A binder at this site on the SRPBCC domain-containing protein from a Chloroflexia bacterium faced a chemically mixed surface. Its helices and loops placed aromatic and aliphatic side chains beside hydroxyls, amides and charged groups. Covering such a surface shields nonpolar atoms from water, but also takes away the water with which polar atoms form hydrogen bonds.

Target sequence: MIHKIHGELIVDDYGMVTCRFERVLPYPAARVWRHLVDRRHLHEWLTSEPGGFIRPRAGSPVHLPTIGGAVIRGEVIDYEAERYLAIGWESADWLGGIVEWTLTPQEGETALAFQHSDERMGSSQATRTLANWHLALDMFEESLAGRPRTWNRDAWQEYFLHYVRTLPHAELQ

Starting minibinder, 78 residues: EIVIFIDKIKGKYSLEIYQISDKDVDKPKKIEKFEIDKDDLSKEELLEKLLDELEKNGNNLSEEDKEIVKEKLREIFK

The predicted pose of the binder on its target:
Amino acid sequence: MIHKIHGELIVDDYGMVTCRFERVLPYPAARVWRHLVDRRHLHEWLTSEPGGFIRPRAGSPVHLPTIGGAVIRGEVIDYEAERYLAIGWESADWLGGIVEWTLTPQEGETALAFQHSDERMGSSQATRTLANWHLALDMFEESLAGRPRTWNRDAWQEYFLHYVRTLPHAELQ
Amino acid sequence: EIVIFIDKIKGKYSLEIYQISDKDVDKPKKIEKFEIDKDDLSKEELLEKLLDELEKNGNNLSEEDKEIVKEKLREIFK
């Protein structure tokens, strides 16, 4: 049973496309939150350098030079410490979108719900987005464990090809 | 390896065809993109249009690669 590790693609009645992951993290929400927003931990799993930042206030800018080379530029849409982060997401060469992190504390653990949504996301974009976040969330878990890893091309390829083979290719109707 | 993506976005169908190589696996290269400017096609009609478009306008693909894409299309629409 591996479906709780893999992301899924959801298309709603209005054409919004959502890449969704759910993970149970064996750490308190405060620790999960710190690794999500503290710039010293961001470079362990998401950014290529320590200079990336998320400022903890609605309307504040977001700047994340990612390991894959794209630079995420955006702003914080909504923020509740240790519980919720929503980022309005753009880069110069990429479609905009909304990225949401929801943390639910559960007896010393944290249920994480992650979503990246965009009405313009086509199948090729969704496949790459799922592969990118699958690997990023794996690295996030290693960061939480205190054993951060370097970005792994073979792992990314495995995830990408998994989603190529498993996502519905039938017309988005 | 050849992979394909079929979408319907804003009333247009599209087929995108990518090449994945062992050397540049994290950067799939788009070989071709076709758009169909009709918005209410049955599954069978869409398949026929995509096969026709591939044959007529698939100039960046070898005949061997066209047959691979045709087989993938038939499997998807099966």
């Amino acid at each position: 049973m591996i479906h709780k590790i893999h992301g899924e693609l959801i298309v709603d009645d209005y054409g919004m496309v959502t890449c969704r992951f759910e993970r149970v993290l064996p750490y308190p929400a405060a620790r999960v939150w710190r690794h999500l927003v503290d710039r010293r931990h961001l470079h362990e799993w998401l950014t290529s350098e320590p200079g990336g930042f998320i400022r903890p206030r609605a309307g504040s800018p977001v700047h994340l030079p990612t390991i894959g080379g794209a630079v995420i530029r955006g702003e914080v849409i909504d923020y509740e410490a240790e519980r919720y982060l929503a980022i309005g997401w753009e880069s110069a060469d990429w479609l905009g979108g909304i990225v949401e992190w929801t943390l639910t504390p559960q007896e010393g653990e944290t249920a994480l719900a992650f979503q990246h949504s965009d009405e313009r996301m086509g199948s090729s974009q969704a496949t790459r987005t799922l592969a990118n976040w699958h690997l990023a969330l794996d690295m996030f878990e290693e960061s939480l464990a205190g054993r951060p890893r370097t970005w792994n091309r073979d792992a990314w390829q495995e995830y990408f090809l998994h989603y190529v083979r498993t996502l519905p290719h039938a017309e988005l109707q | 390896e050849i992979v394909i993506f079929i979408d319907k976005i804003k009333g247009k169908y599209s087929l995108e065809i990518y090449q994945i190589s062992d050397k540049d696996v994290d950067k799939p290269k788009k070989i071709e993109k076709f758009e169909i400017d009709k918005d209410d096609l049955s599954k069978e009609e869409l398949l026929e249009k995509l096969l026709d478009e591939l044959e007529k306008n698939g100039n960046n693909l070898s005949e061997e690669d066209k047959e691979i894409v045709k087989e993938k299309l038939r499997e998807i629409f099966k």

All structures and binding effects were computed rather than measured, with a model scoring each interface. Each mutant was compared with its parent, the best design up to that point. Residues belong to the binder unless assigned to the target.

In the starting model, the first strand placed V3 against target V164 and F5 against target S123, S124, T127 and H169, while D7 hydrogen-bonded to target S123. On the second strand, E16 and Y18 met target S124, and I20 lay against target F160. The loop bearing V25, D26 and P28 reached target W151, R153, W156, Q157 and F160, and I76 in the second helix touched target H169.

## Mutant 1: P28E, L46I, I76K

Together, P28E, L46I and I76K left the score essentially unchanged. In the loop, E28 kept proline's contact with target F160 and added packing against target W156 and a salt bridge to target R153. K76 hydrogen-bonded to the backbone of target H169, while I46 in the first helix had no steady partner. The binder shifted, however, and Y18 and I20 lost their packing, which may have offset the gains. The parent was retained.

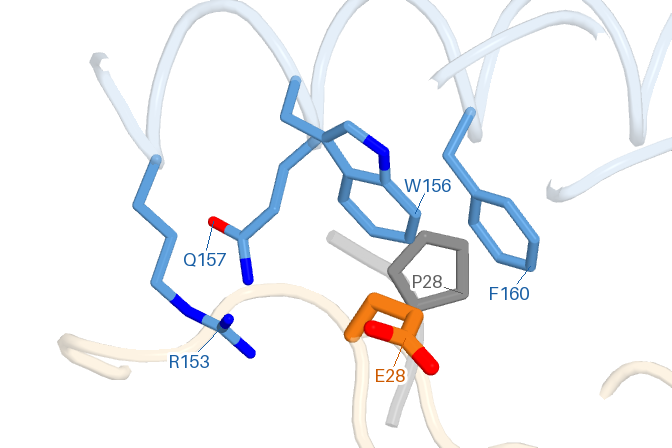
P28E near target R153, W156 and F160, with the old binder laid onto the new pose, the old side chain gray, the new one orange and target residues blue. Throughout, dashed lines are the polar contacts of just the one model drawn; the text goes by what most predictions agree on, which may be fewer bonds.

## Mutant 2: F5V, K8H, E16G

The combination of F5V, K8H and E16G was predicted to be harmful and was discarded. The model could not place this mutant reliably, so only the parent's contacts offered clues. Valine probably covered less of the surface around target S123 and T127 than the F5 ring had, and glycine lacked the carboxylate with which E16 could bond to target S124. K8 had made no steady contact.

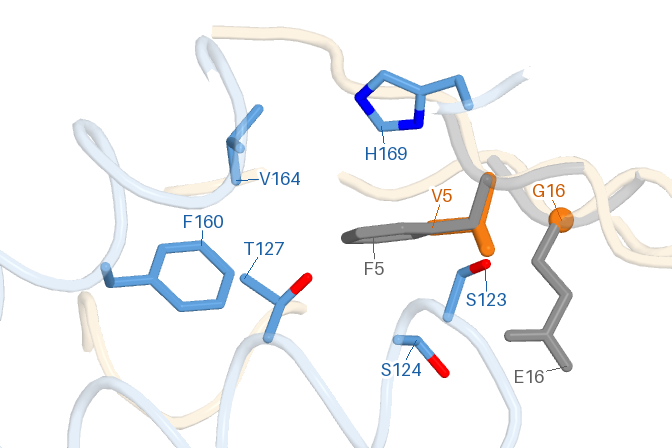
F5V and E16G laid onto the parent's pose, near target S123, S124, T127 and H169.

## Mutant 3: D7N, Y13D, I20F

The strand mutations D7N, Y13D and I20F gave a design that was inferior by the score and was not kept. Its binding geometry was uncertain. D7 had bonded to the backbone and side chain of target S123, a role that neutral asparagine might fill less well. Y13D introduced a negative charge where tyrosine had grazed target E171, and I20F added bulk beside target F160. Any of these could have contributed.

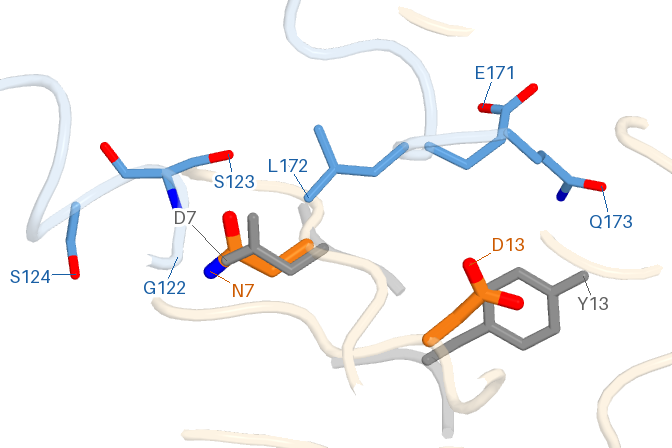
D7N and Y13D laid onto the parent's pose, near target G122, S123 and E171.

## Mutant 4: I9K, I20L, K27L

With I9K, I20L and K27L, the modelled interface improved. I9 had only brushed the target, whereas K9 hydrogen-bonded to the backbone of target M121. L20 extended the contact at target F160 to Q157 and L161. In the loop, L27 settled against target W156, where lysine had found no steady partner. The polar bond and the added nonpolar burial were both plausible contributors, and this mutant became the parent.

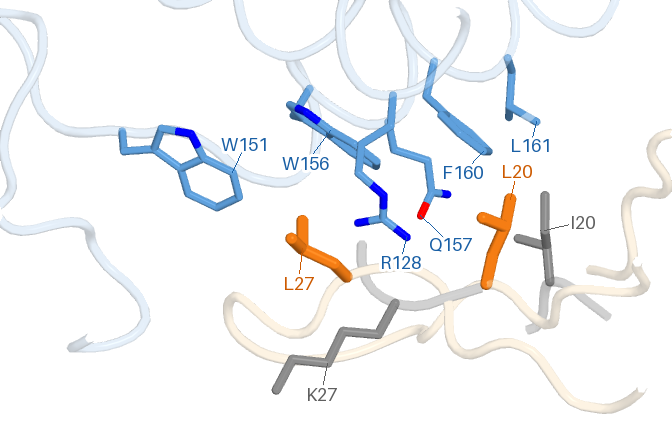
I20L and K27L with target W156, Q157, F160 and L161.

## Mutant 5: I6V, D24S, L54S

I6V, D24S and L54S were predicted to be harmless as a set, but brought no gain and were not adopted. Shortening I6 removed its packing against target L172, and S24 in the loop lost the backbone hydrogen bond that D24 had made to target R153. Helix position 54 stayed clear of the target. The lost contacts thus appeared dispensable in this setting.

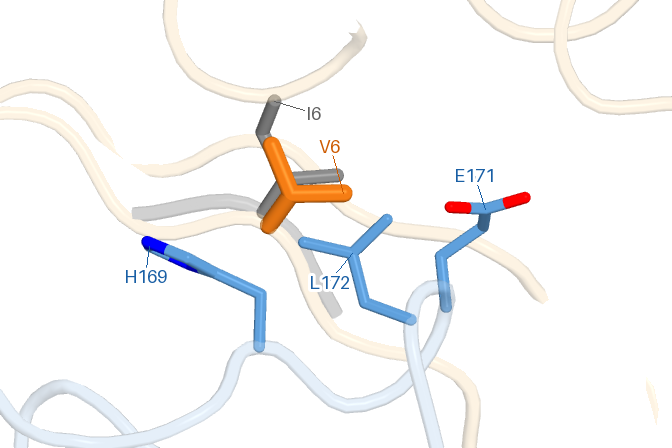
I6V with target H169, E171 and L172.

## Mutant 6: V3Y, D24K

The mutant carrying V3Y and D24K was less likely to bind, by the model, and the parent stood. Y3 touched target L161 as well as F160 and V164, but I6 on the same strand lost target L172. K24 gave up the backbone hydrogen bond to target R153. Similar losses had been tolerated in mutant 5, so the bulk of tyrosine or a positive charge near the target arginine may have mattered more.

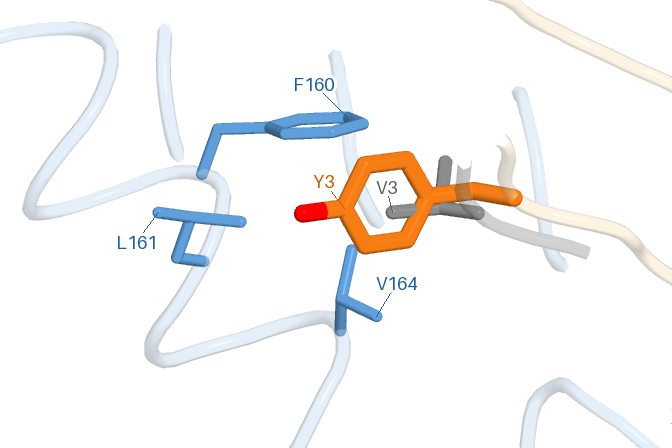
V3Y with target F160, L161 and V164.

## Mutant 7: F5K, K9F

F5K with K9F was predicted to destabilize the complex severely, and the pair was rejected. No dependable arrangement of the chains emerged. In the parent, F5 had spanned target S123, S124, T127, F160 and V164, a partly nonpolar patch where burying a lysine charge would probably be costly. K9F also removed the amine available to the backbone of target M121, so the effects could not be separated.

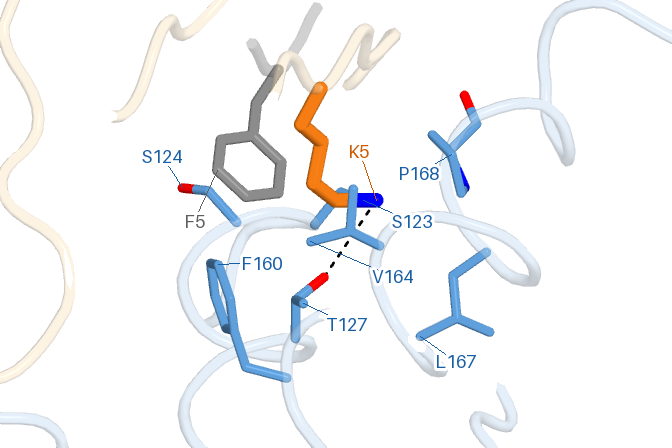
F5K with target S123, S124, T127, F160 and V164.

## Mutant 8: E1M, V25G, D26G

Introducing E1M, V25G and D26G produced a design that was superior by the score and became the parent. M1 lay against target L161 as glutamate had, perhaps offering a better nonpolar match. V25 had by now been resting on target W151, but the glycines only skimmed target R153 and Q157, and contacts made by K8 and S21 disappeared. The contacts did not explain the gain, although glycine may have let the loop adopt a less strained conformation.

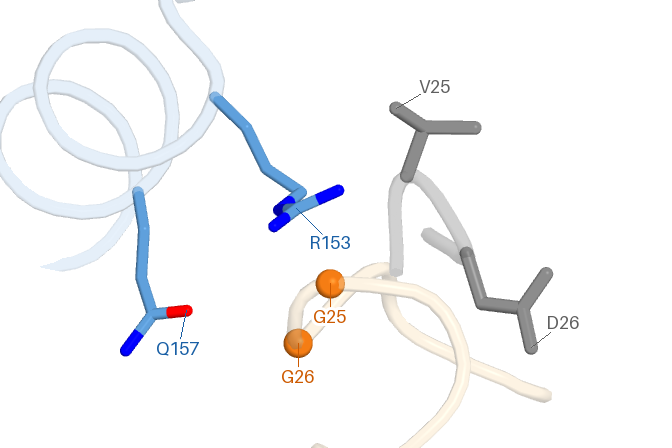
V25G and D26G near target R153 and Q157, with the old binder laid onto the new pose.

## Mutant 9: K8Q, L20R

After K8Q and L20R, the modelled interface deteriorated sharply, and neither mutation was kept. Q8 preserved lysine's contact with target Q173. R20 hydrogen-bonded to target Q157 but lost leucine's packing against target Q157, F160 and L161. Position 20 was therefore the likelier cause, since a hydrogen bond may have been poor compensation for placing a charge at a hydrophobic patch.

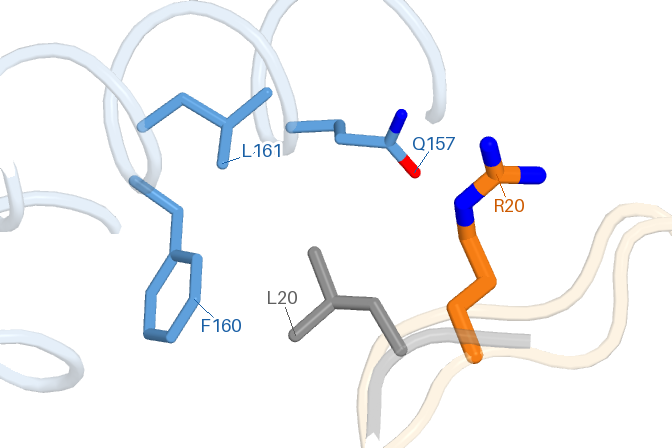
L20R with target Q157, F160 and L161.

## Mutant 10: L20I, E48K

The reversion L20I, combined with E48K, was predicted to be helpful, and both were carried forward. I20 touched only target F160, a smaller footprint than leucine's, and position 48 in the first helix had no steady target contact before or after. Elsewhere, F77 gained packing against target L172. Isoleucine's preference for strands or the altered surface charge might have helped, but the contacts at the mutated positions gave no clear explanation.

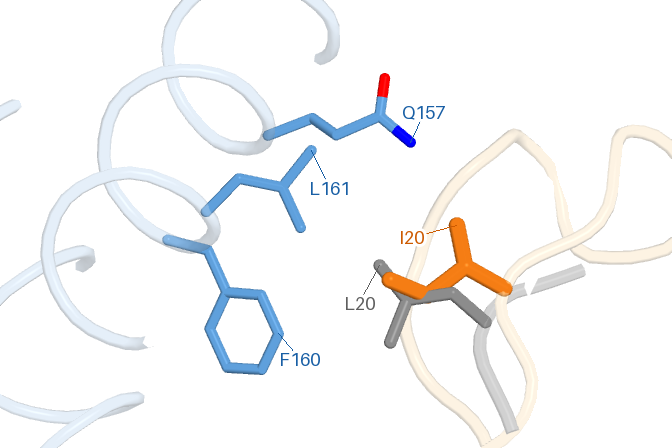
L20I with target Q157, F160 and L161.

## Mutant 11: F5Q, I20L

F5Q and I20L made the design far less likely to bind, by the model, and were dropped. The mutant could not be positioned with confidence. Leucine at position 20, facing target F160, had been compatible with earlier parents, so suspicion fell mainly on F5Q. A flexible, polar amide was presumably a poor substitute for the ring that had lain between target S123 and V164.

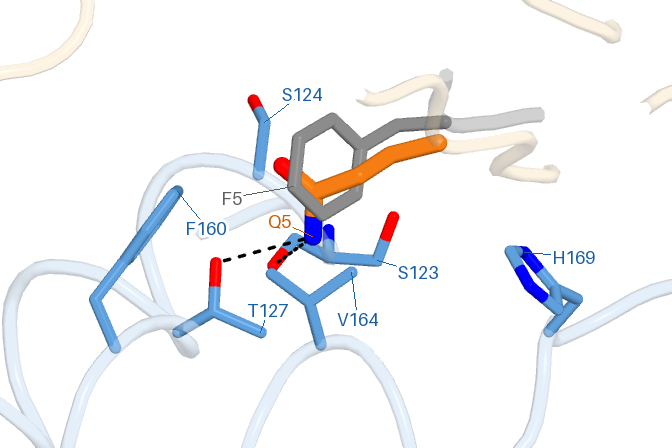
F5Q with target S123, S124, T127, F160 and V164.

## Mutant 12: Y13R, P28M

The Y13R and P28M mutant was greatly inferior by the score, leaving the parent in place. R13 gained a hydrogen bond to the backbone of target A170, where tyrosine had lacked a steady contact. M28 touched target R128 and F160, but lost proline's packing against target W156 and its backbone hydrogen bond to target R128. G26 and F77 also lost contacts. A rearranged loop was one possible cause, although mutant 1 had tolerated the loss of proline when glutamate contacted target W156, and harm from R13 could not be excluded.

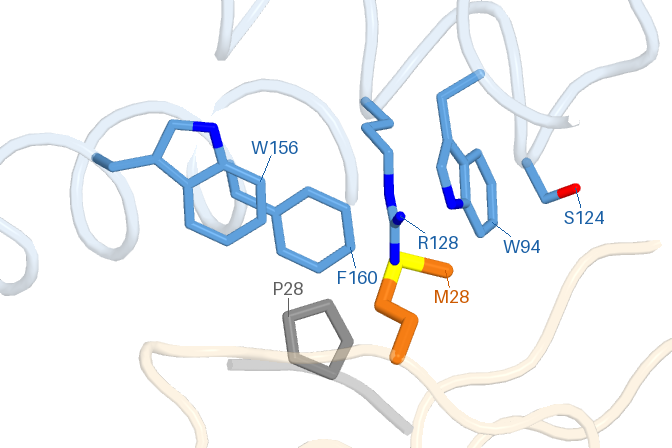
P28M with target R128, W156 and F160.

## Mutant 13: F5V, G26M, L46M

F5V, G26M and L46M were together predicted to be very harmful and were set aside. The model found no convincing placement. In the parent, the G26 backbone had bonded to target Q157, perhaps in a conformation less accessible to methionine, and L46 had only grazed target L172. Loss of the broadly packed F5 ring again accompanied a decline, as in every mutant that replaced it, though it was never replaced alone.

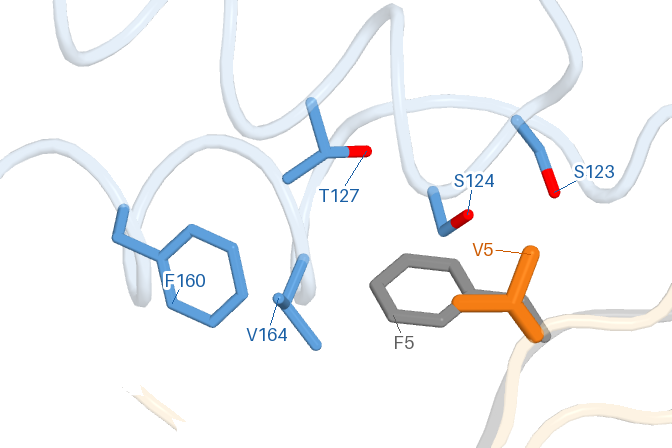
F5V laid onto the parent's pose, near target S123, S124, T127, F160 and V164.

## Mutant 14: V3I, I6V

With V3I and I6V, the design was about as likely to bind as its parent, by the model, and did not replace it. I3 kept valine's contact with target V164. V6 packed against target L172 and formed a backbone-to-backbone hydrogen bond with target A170, where I6 had made only glancing contact. Meanwhile, F5 lost target V164, and K9 exchanged the backbone of target M121 for that of target G15. Gains and losses apparently balanced.

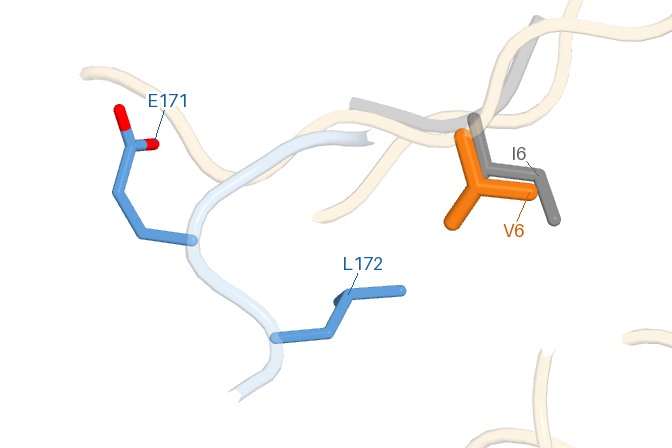
I6V with target E171 and L172.

## Mutant 15: V3I, Y18F

Pairing V3I with Y18F was predicted to stabilize the complex, and this mutant became the parent. Position 3 still met target V164. F18 kept the ring against target S124 but gave up tyrosine's hydrogen bond to it, suggesting that the hydroxyl may not have repaid the cost of leaving water. The neutral result of mutant 14 pointed toward Y18F as the useful mutation, but neither was tested alone.

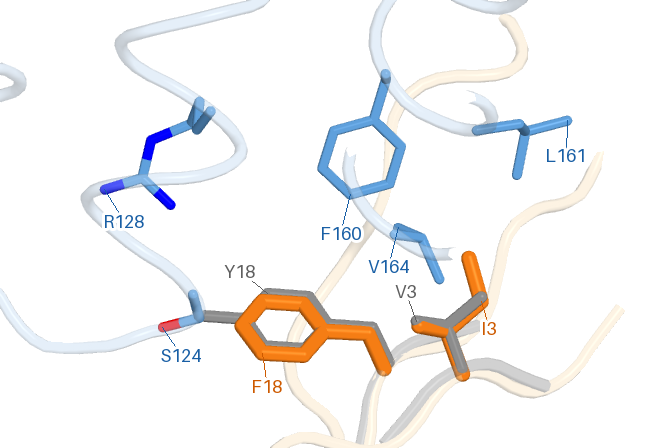
V3I and Y18F with target S124, F160 and V164.

## Mutant 16: D24S, K38M, N59I

The modelled interface deteriorated with D24S, K38M and N59I, which were not retained. None of these loop positions touched the target steadily in either design. The binder nevertheless shifted, and packing was lost between D7 and target G122 and between I76 and target H169. The effect was presumably indirect, and the contacts did not identify its source.

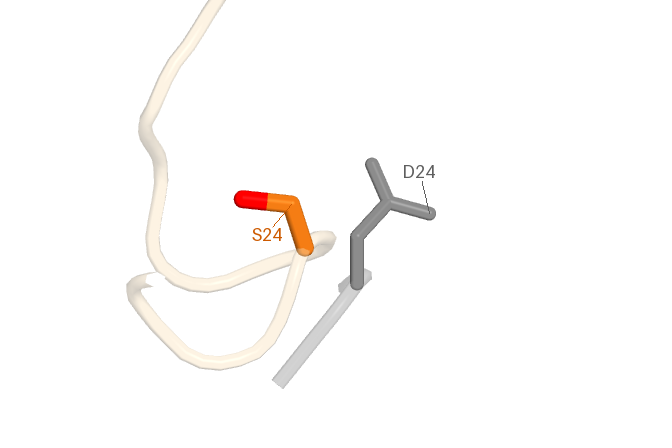
D24S, with no target residue close enough to be drawn.

## The resulting design and the target's preferences

Mutant 15 was the best design overall and was far superior to the start by the score. It carried E1M, V3I, I9K, Y18F, V25G, D26G, K27L and E48K, with position 20 restored to isoleucine, and its interface was predicted with confidence.

Final sequence: MIIIFIDKKKGKYSLEIFQISDKDGGLPKKIEKFEIDKDDLSKEELLKKLLDELEKNGNNLSEEDKEIVKEKLREIFK

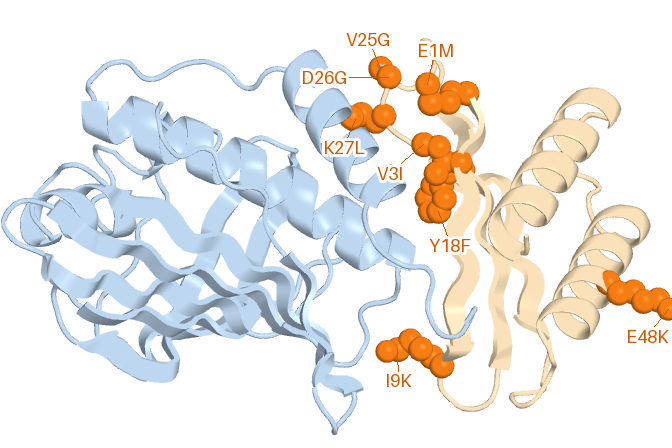
The final complex, with the target pale blue, the binder pale orange and side chains that differ from the start shown as orange spheres.

The predictions favored a largely nonpolar strand face, with phenylalanine at position 5 against target S123, S124 and T127. Around it, M1, I3 and I20 met target L161, V164 and F160, respectively, and F18 lay against target S124. The carboxylates of D7 and E16 supplied hydrogen bonds to target S123 and S124. In the favored loop, G25 and G26 bonded through their backbones to target R153 and Q157, while L27 and P28 covered target W156. K8, K43 and I76 made further contacts with the target loop from H169 to L172.

Because mutations were always made in groups, preferences at single positions remained inferences. The predictions most consistently disfavored mutants with a small, polar or charged residue in place of F5. They also went against those with arginine or phenylalanine at position 20, tyrosine at position 3, asparagine at position 7, or M28 together with R13. New hydrogen bonds and salt bridges brought no predicted gain when nearby hydrophobic packing was lost. Overall, the model favored an aromatic ring at position 5, medium-sized aliphatic side chains along the target helix from W156 to V164, and polar partners for the target's serines.